Fitting an antibody Fv to a Rho N-terminal domain-containing protein

The starting design is an antibody Fv that sits against a helical, positively charged stretch of its target, a Rho termination factor-like N-terminal domain-containing protein from Thermodesulfobacteriales. All structures and binding effects here are computed rather than measured.

Target: MAEEVKEERQAEAPEAQEGGLPPLPKKLEKMTIKELRELALQIPEITGVHGMNKEELISALKKVYGIEEAPRRVGGSMRELKAKIRKFKELAEKARAEKDWERYERYRRLASRFKKRTRKLARAAA

Starting design: VH: QVELVQSGAEVKKPGESLKISCKGSGYNFIFYSIGWVRQAPGKGLEWMGEIEILASLLEYSPSFQGQVTISADKSISTAYLQWSSLKASDTAMYYCARDQGPSLNLEYWGQGTLVTVSS VL: DIALTQPASVSGSPGQSITISCTGTSSDVGGFDDWSWYQQHPGKAPKLMIYEVSKRPSGVSNRFSGSKSGNTASLTISGLQAEDEADYYCSSELVYEYYIVFGGGTKLTVL

Co-folded model of the target and the binder:
């Protein structure tokens, strides 16, 4: 399968971000290490920024901004699916505590979607 | 009322870049996924991929992985489909659609954007 | 390769019932309640008619019904009317992948 496609420029960065993420002025790969570091320091979810090289900075930023990396099989491991379910349940409980019922409902639906995927995967593996 | 309004028709040459848009209104844009569907002239529907906007989660059909980029701008309730280098075989109607969830089904559709790529 | 197979065309007379079939080429589809049907008139965007095998969105006539058996989903249109003449696409979510596939489409002609 085409592993070389992982370098496809899928990533026009999202032009604006909610929740405190700075807008991306250009593709991460076109930014200097100084620009990348300055951007990452503004994002509290990214730790250890001063110790990262350019490739590590780009990888961390891609994860936070949701920029698609090289293709991989979407089915994912059972472990990966369960991790997503836990994350969405945590986000749902945070939204519940803040009385943000729209966000709560959305995260609950996402958890349910991935839970359905685990049942389908388990059934197919049996 | 839920509405998805897409950008206008495009006539392009092979090798050119293109970014088309889908603006959602009448609902809270970030709480739903936007999918993209291609329909070549006289052909059937092909699911290309989707973006779950709140979590910034992207999924692509294997047939389109690496061929297009899906993105969104939350501040203007707009999703995008983009090519870095168009081919003649990219000539098609492109629809955006809102995924109802939790199953992947497409309840609301944009009007379509016709993309014509010819030398 | 994963495919959903539909007949290329079906026809019926006003007032009759017709059924359009959609069969998965492998067990990778059809094991769950994730079948959908879309109606498309010429020059228009598709419209969701059935989801989760047999559920109708608000505003869809109860003349449209869905069912499944094994890897085959069926759309039944009762009391056929001229405006039902359109292309119909099934879709299903793959078991191992996080995306859907569409069938090749069926042209319904109302005689």
């Amino acid at each position: 399968m085409a592993e070389e496609v992982k370098e496809e420029r899928q990533a026009e960065a999202p032009e604006a971000q909610e929740g405190g993420l700075p807008p991306l002025p250009k593709k991460l790969e076109k930014m200097t290490i100084k620009e990348l570091r300055e951007l990452a320091l503004q994002i509290p979810e990214i730790t250890g920024v001063h110790g990262m090289n350019k490739e590590e900075l780009i990888s961390a930023l891609k994860k936070v901004y949701g920029i698609e990396e090289a293709p991989r099989r979407v089915g994912g491991s059972m472990r990966e699916l369960k991790a997503k379910i836990r994350k969405f349940k945590e986000l749902a409980e945070k939204a519940r505590a803040e009385k943000d019922w729209e966000r709560y409902e959305r995260y609950r639906r996402l958890a349910s979607r991935f839970k359905k995927r685990t049942r389908k995967l388990a059934r197919a593996a049996a | 009322q839920v509405e998805l309004v897409q950008s206008g028709a495009e006539v392009k040459k092979p090798g050119e870049s293109l970014k088309i848009s889908c603006k959602g209104s009448g609902y809270n844009f970030i709480f739903y996924s936007i999918g993209w569907v291609r329909q070549a002239p006289g052909k059937g529907l092909e699911w290309m991929g989707e973006i779950e906007i709140l979590a910034s989660l992207l999924e692509y059909s294997p047939s389109f992985q690496g061929q297009v980029t899906i993105s969104a701008d939350k501040s203007i309730s707009t999703a995008y489909l983009q090519w870095s280098s168009l081919k003649a075989s990219d000539t098609a109607m492109y629809y955006c659609a809102r995924d109802q969830g939790p199953s992947l089904n497409l309840e609301y559709w944009g009007q379509g954007t016709l993309v014509t790529v010819s030398s | 390769d994963i495919a959903l197979t539909q007949p290329a065309s079906v026809s019926g007379s006003p007032g009759q019932s017709i059924t359009i079939s959609c069969t998965g080429t492998s067990s990778d589809v059809g094991g769950f309640d994730d079948w959908s049907w879309y109606q498309q008139h010429p020059g228009k965007a598709p419209k969701l008619m059935i989801y989760e095998v047999s559920k109708r969105p608000s505003g869809v006539s109860n003349r449209f019904s869905g069912s499944k058996s094994g890897n085959t989903a069926s759309l039944t249109i009762s009391g056929l009317q001229a405006e039902d003449e359109a292309d119909y696409y099934c879709s299903s979510e793959l078991v191992y992948e996080y995306y859907i596939v569409f069938g090749g489409g069926t042209k319904l002609t109302v005689l």

HC and LC mark the binder's heavy and light chains, and residues with neither prefix belong to the target. Numbering is sequential along each chain.

At the outset, HC E52 forms a salt bridge with R106, HC E50 and HC D99 with R113, and LC D34 and LC E93 with K120. Around these pairs, HC F31 rests against R103, HC L54 against Y107, HC L57 against F114 and LC Y98 against R117.

What does HC L57M do in the first round? It brings a predicted gain and becomes the reference, the design that later edits build on and are compared with. Leucine touches F114, while methionine, in a shifted pose, reaches F88 too. Its longer, flexible side chain probably fits better between the two rings.

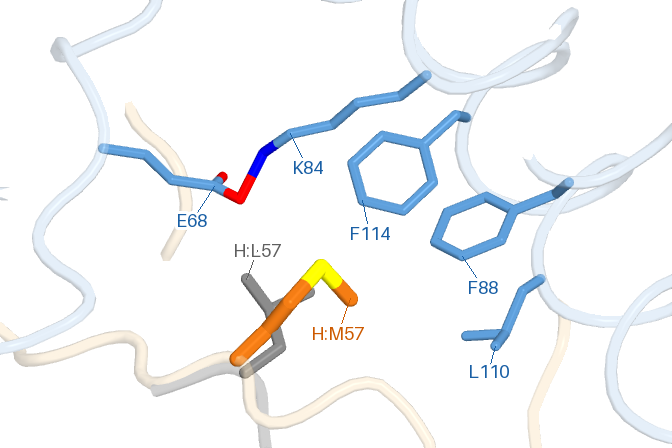
HC L57M near K84, F88, L110 and F114, with the old side chain gray, the new one orange and target residues blue. Dashes in these pictures mark polar contacts in a single prediction; a bond that most other predictions lack is treated as absent in the text.

What about HC I30T, HC D99S and LC L94F together? The modelled interaction gets weaker, and the reference stays. HC I30 and LC L94 only graze the target, whereas HC D99 pairs with R113. Losing that charge may matter, but the variant cannot be placed reliably.

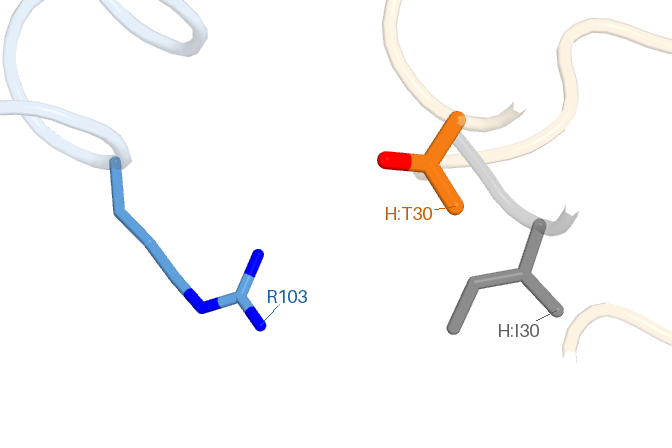
HC I30T beside R103.

How do HC P102R, LC Y96I and LC E97L fare? They give a predicted loss and are dropped. HC P102 lies against S112 and R113, LC Y96 contacts residues including L121 and A124, and LC E97 skims P71 and R72. The new pose is uncertain, leaving the cause open.

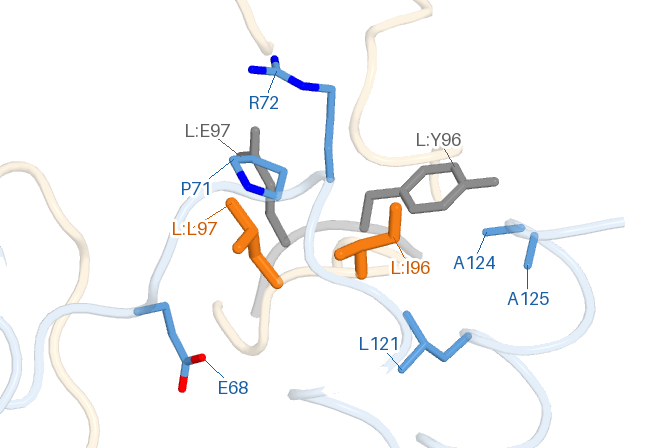
LC Y96I and LC E97L with P71, R72, L121 and A124.

Does HC L54I make a difference? The modelled interaction weakens, so leucine stays. It nestles against R106 and Y107, where isoleucine's branch nearer the backbone may fit poorly, though there is no dependable pose to check.

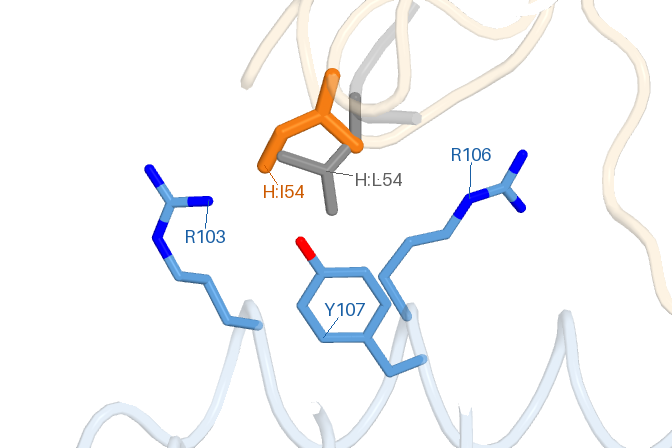
HC L54I overlaid on the earlier pose, with R103, R106 and Y107.

What follows from LC D28E, LC E93Q and LC Y98F? A large predicted loss rules out the set. In the reference, LC D28 has no lasting contact, LC Y98 touches E68 and R117, and LC E93 pairs with R117 and K120. Neutralizing that glutamate is a plausible cause, although the new contacts are unresolved.

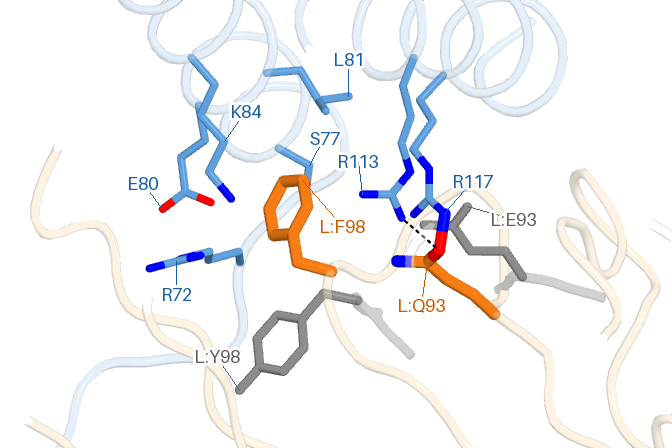
LC Y98F and LC E93Q with L81, K84, R113 and R117.

What does LC Y98F do alone? The modelled interaction gets stronger, making this the reference. As the pose shifts, the ring leaves E68, keeps R117 and meets L81, K120 and L121, greasy surroundings that probably favor losing the hydroxyl. LC D33 also gains a salt bridge to K116. The previous round's loss therefore seems to involve its other edits.

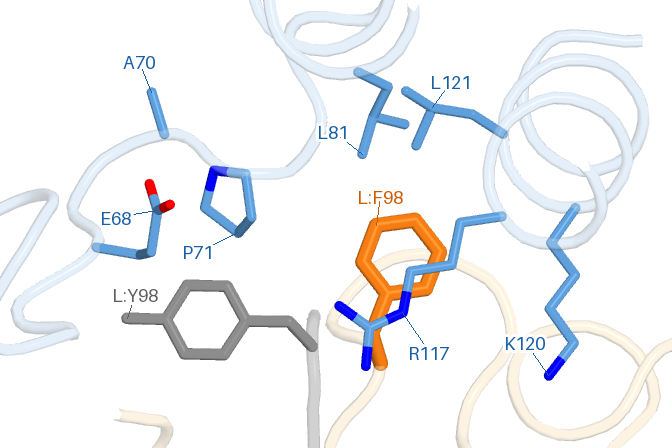
LC Y98F with E68, L81, R117, K120 and L121.

What happens with HC F31L? The modelled interaction is about the same, and phenylalanine stays. Leucine loses side-chain contact with R106 but keeps the backbone hydrogen bond to it and still touches E102 and R103, suggesting that the ring is dispensable.

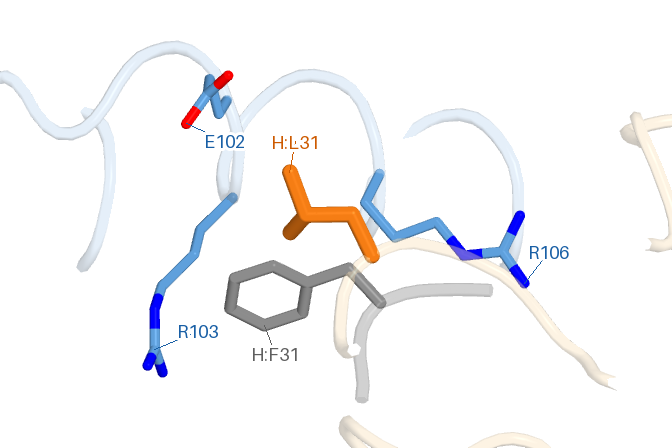
HC F31L with E102, R103 and R106.

How about HC D99E, HC P102Y and LC G31L? The predicted loss is large, and the set is discarded. Beforehand, HC D99 pairs with R113, HC P102 lies against R109, S112 and R113, and LC G31 makes no regular contact. Without a trustworthy new pose, the contacts cannot explain the result.

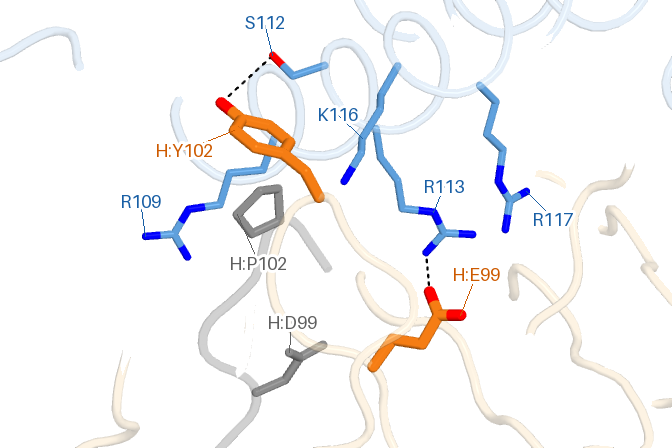
HC P102Y and HC D99E with R109, S112, R113 and K116.

Where do HC I30E, HC L58M and HC E59Y lead? The modelled interaction gets much weaker, so the reference stands. HC E30 turns a faint contact with R103 into a salt bridge, but HC M58 loses L21 and HC Y59 gives up the bridge to R117. HC S33 and HC E52 also lose their bonds to R106. These losses apparently outweigh the new pair.

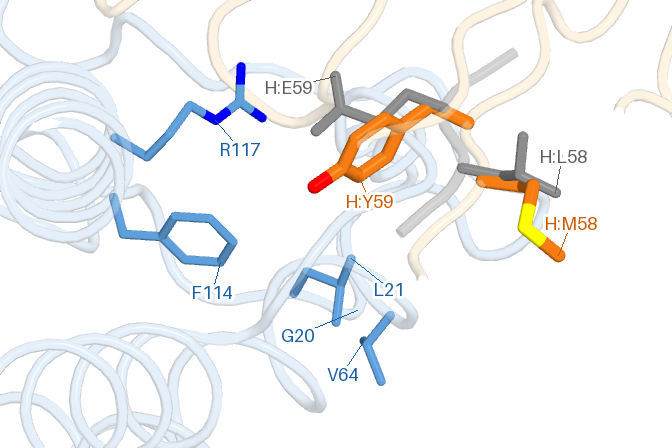
HC L58M and HC E59Y with L21, F114 and R117.

What comes of HC P102Y, HC L104R and HC N105A? They yield a predicted gain and are carried forward. Tyrosine keeps S112 and trades R109 and R113 for K116, including a backbone hydrogen bond. Arginine settles against R113, which leucine only brushed, despite the like charges of R113 and R117. HC position 105 has no stable contact before or after. Elsewhere, HC E59 gains a bridge to R113 while HC E52 loses its bridge to R106. No single edit can take the credit.

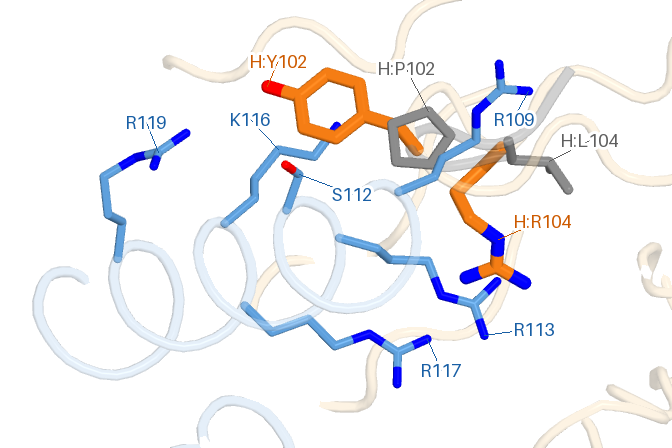
HC P102Y and HC L104R with S112, R113, K116 and R117.

What is the effect of HC I51M, HC L54M and LC G30W? It is a large predicted loss, and none is kept. HC M54 retains R106 and Y107, but HC M51 loses V5, and the backbone hydrogen bond to R123 passes from LC G30 to LC G31. These modest changes do not readily explain the size of the loss.

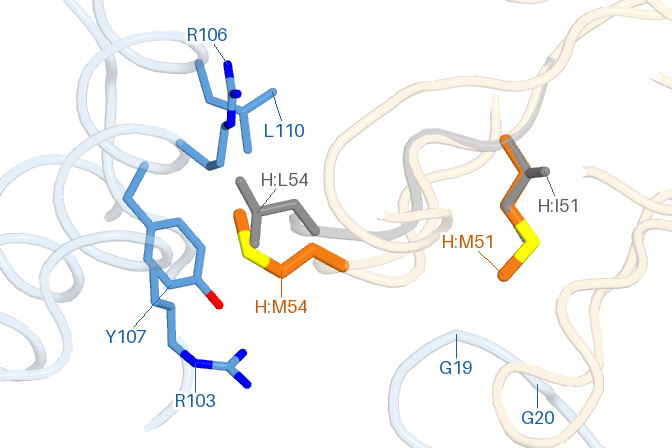
HC L54M and HC I51M with R103, R106, Y107 and L110.

How do HC I30E, HC F31T and HC Y102S compare? The predicted strength is roughly unchanged, and the reference remains. In a different pose, glutamate bridges to R103, threonine replaces the ring's broad contact with hydrogen bonds to R103, R106 and Y107, and serine meets R109 and R113 instead of S112 and K116. The new polar contacts may offset the lost aromatic ones.

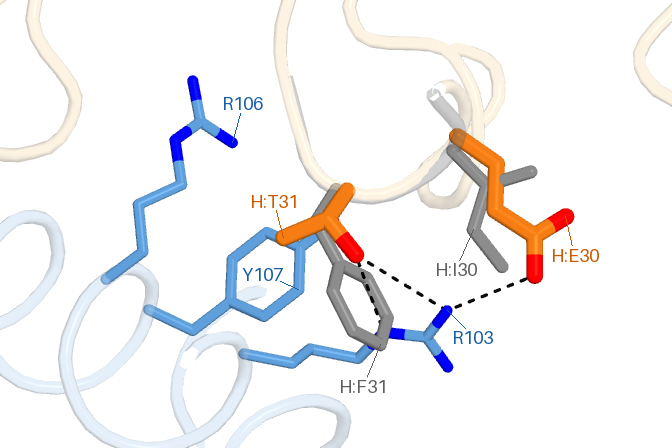
HC F31T and HC I30E with R103, R106 and Y107.

What does HC E59D change? The modelled interaction becomes far weaker, so glutamate stays. It bridges to R113 and R117, whereas aspartate, one carbon shorter, scarcely reaches R117. Other acids pick up R113 as the pose shifts, but charge without reach appears insufficient here.

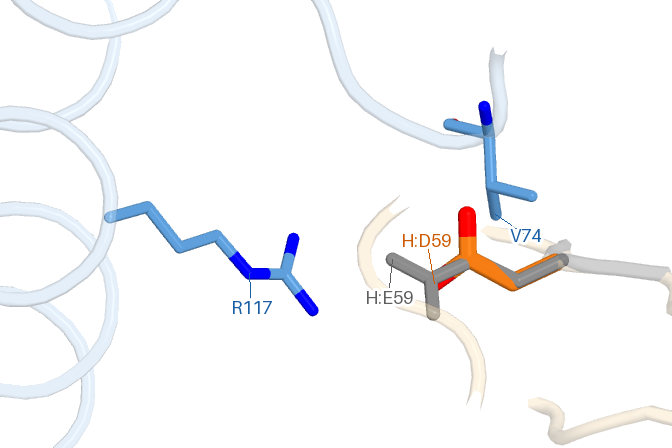
HC E59D with V74 and R117.

And HC S33A? It gives no clear predicted gain or loss and is not adopted. Serine only skims R113 in this reference, so alanine, which makes no lasting contact, probably gives up little. Nearby, HC Y32 gains a hydrogen bond to R106 as HC F31 loses one.

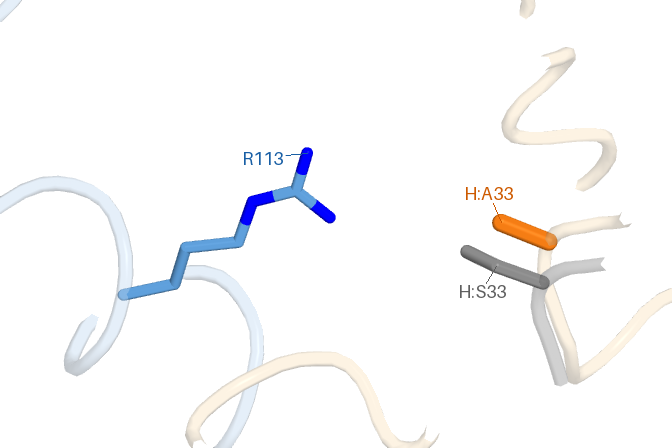
HC S33A beside R113.

How does LC F98E turn out? A large predicted loss leaves phenylalanine in place. Glutamate keeps R117 and finds a salt bridge with K84, but abandons L81, K120 and L121. Even on this basic surface, the site seems to prefer nonpolar bulk.

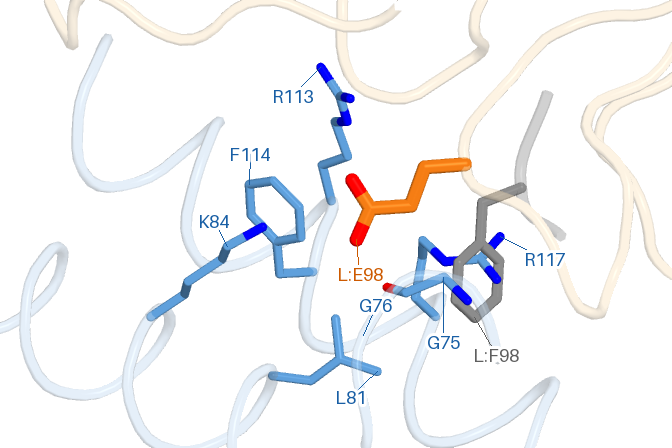
LC F98E with G75, L81, K84 and R117.

What about HC D99E, HC S103T and LC Y96I? The modelled interaction gets stronger, and all three join the reference. HC D99 has lost regular contact by this round, while the longer glutamate bridges to R106 and R113. Isoleucine exchanges tyrosine's backbone hydrogen bond to R73 for nonpolar contact with L121 and A124, and threonine grazes R113 instead of K116. HC S33 and HC E52 regain R106, while HC E50 and HC E59 release R113. HC D99E and LC Y96I also appear in losing sets, so their value may depend on context.

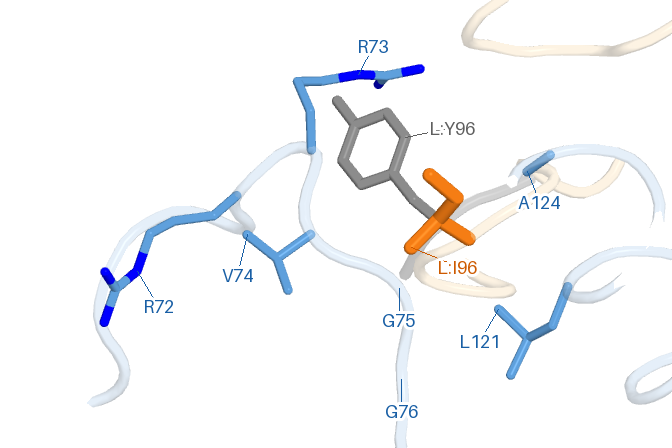
LC Y96I with R73, L121 and A124.

What do HC E52W, LC S27W and LC E93W produce? The predicted loss is large, and they are set aside. LC S27 has no consistent contact, but HC E52 pairs with R106, and LC E93 with R117 and K120. No reliable pose emerges, plausibly because bulky, neutral tryptophans cannot replace those salt bridges.

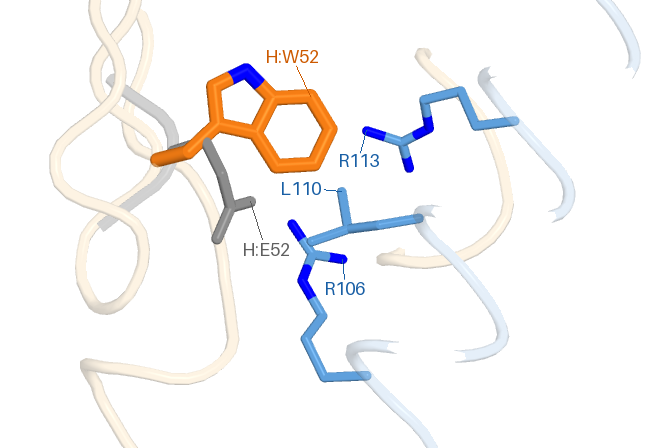
HC E52W overlaid on the earlier pose, with R106, L110 and R113.

Which design is best overall? It carries HC L57M, HC D99E, HC P102Y, HC S103T, HC L104R, HC N105A, LC Y96I and LC Y98F. Its modelled interaction is far stronger than the starting design's, and its interface is predicted with confidence.

Final design: VH: QVELVQSGAEVKKPGESLKISCKGSGYNFIFYSIGWVRQAPGKGLEWMGEIEILASMLEYSPSFQGQVTISADKSISTAYLQWSSLKASDTAMYYCAREQGYTRALEYWGQGTLVTVSS VL: DIALTQPASVSGSPGQSITISCTGTSSDVGGFDDWSWYQQHPGKAPKLMIYEVSKRPSGVSNRFSGSKSGNTASLTISGLQAEDEADYYCSSELVIEFYIVFGGGTKLTVL

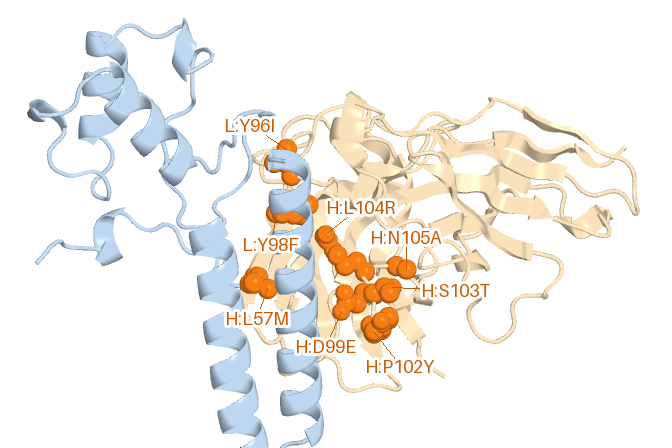
The final complex, with the target pale blue, the binder pale orange and side chains that differ from the start as orange spheres.

What does this target want from a binder? The predictions favor acids long enough to reach its basic side chains: HC E52 at R106, HC E99 at R106 and R113, HC E59 at R117, and LC E93 at R117 and K120, with LC D34 at K116 and K120. Between these, they favor well-fitted nonpolar groups: HC M57 at F88 and F114, HC L54 at Y107, LC F98 at L81 and L121, and, less certainly, LC I96 at L121 and A124. HC positions 31 and 33 appear more tolerant. The predictions argue against shortening HC E59, putting isoleucine at HC 54, or placing a hydroxyl or an acid at LC 98. Replacing the bridging acids with neutral residues also looks unfavorable, although that evidence comes only from combined edits.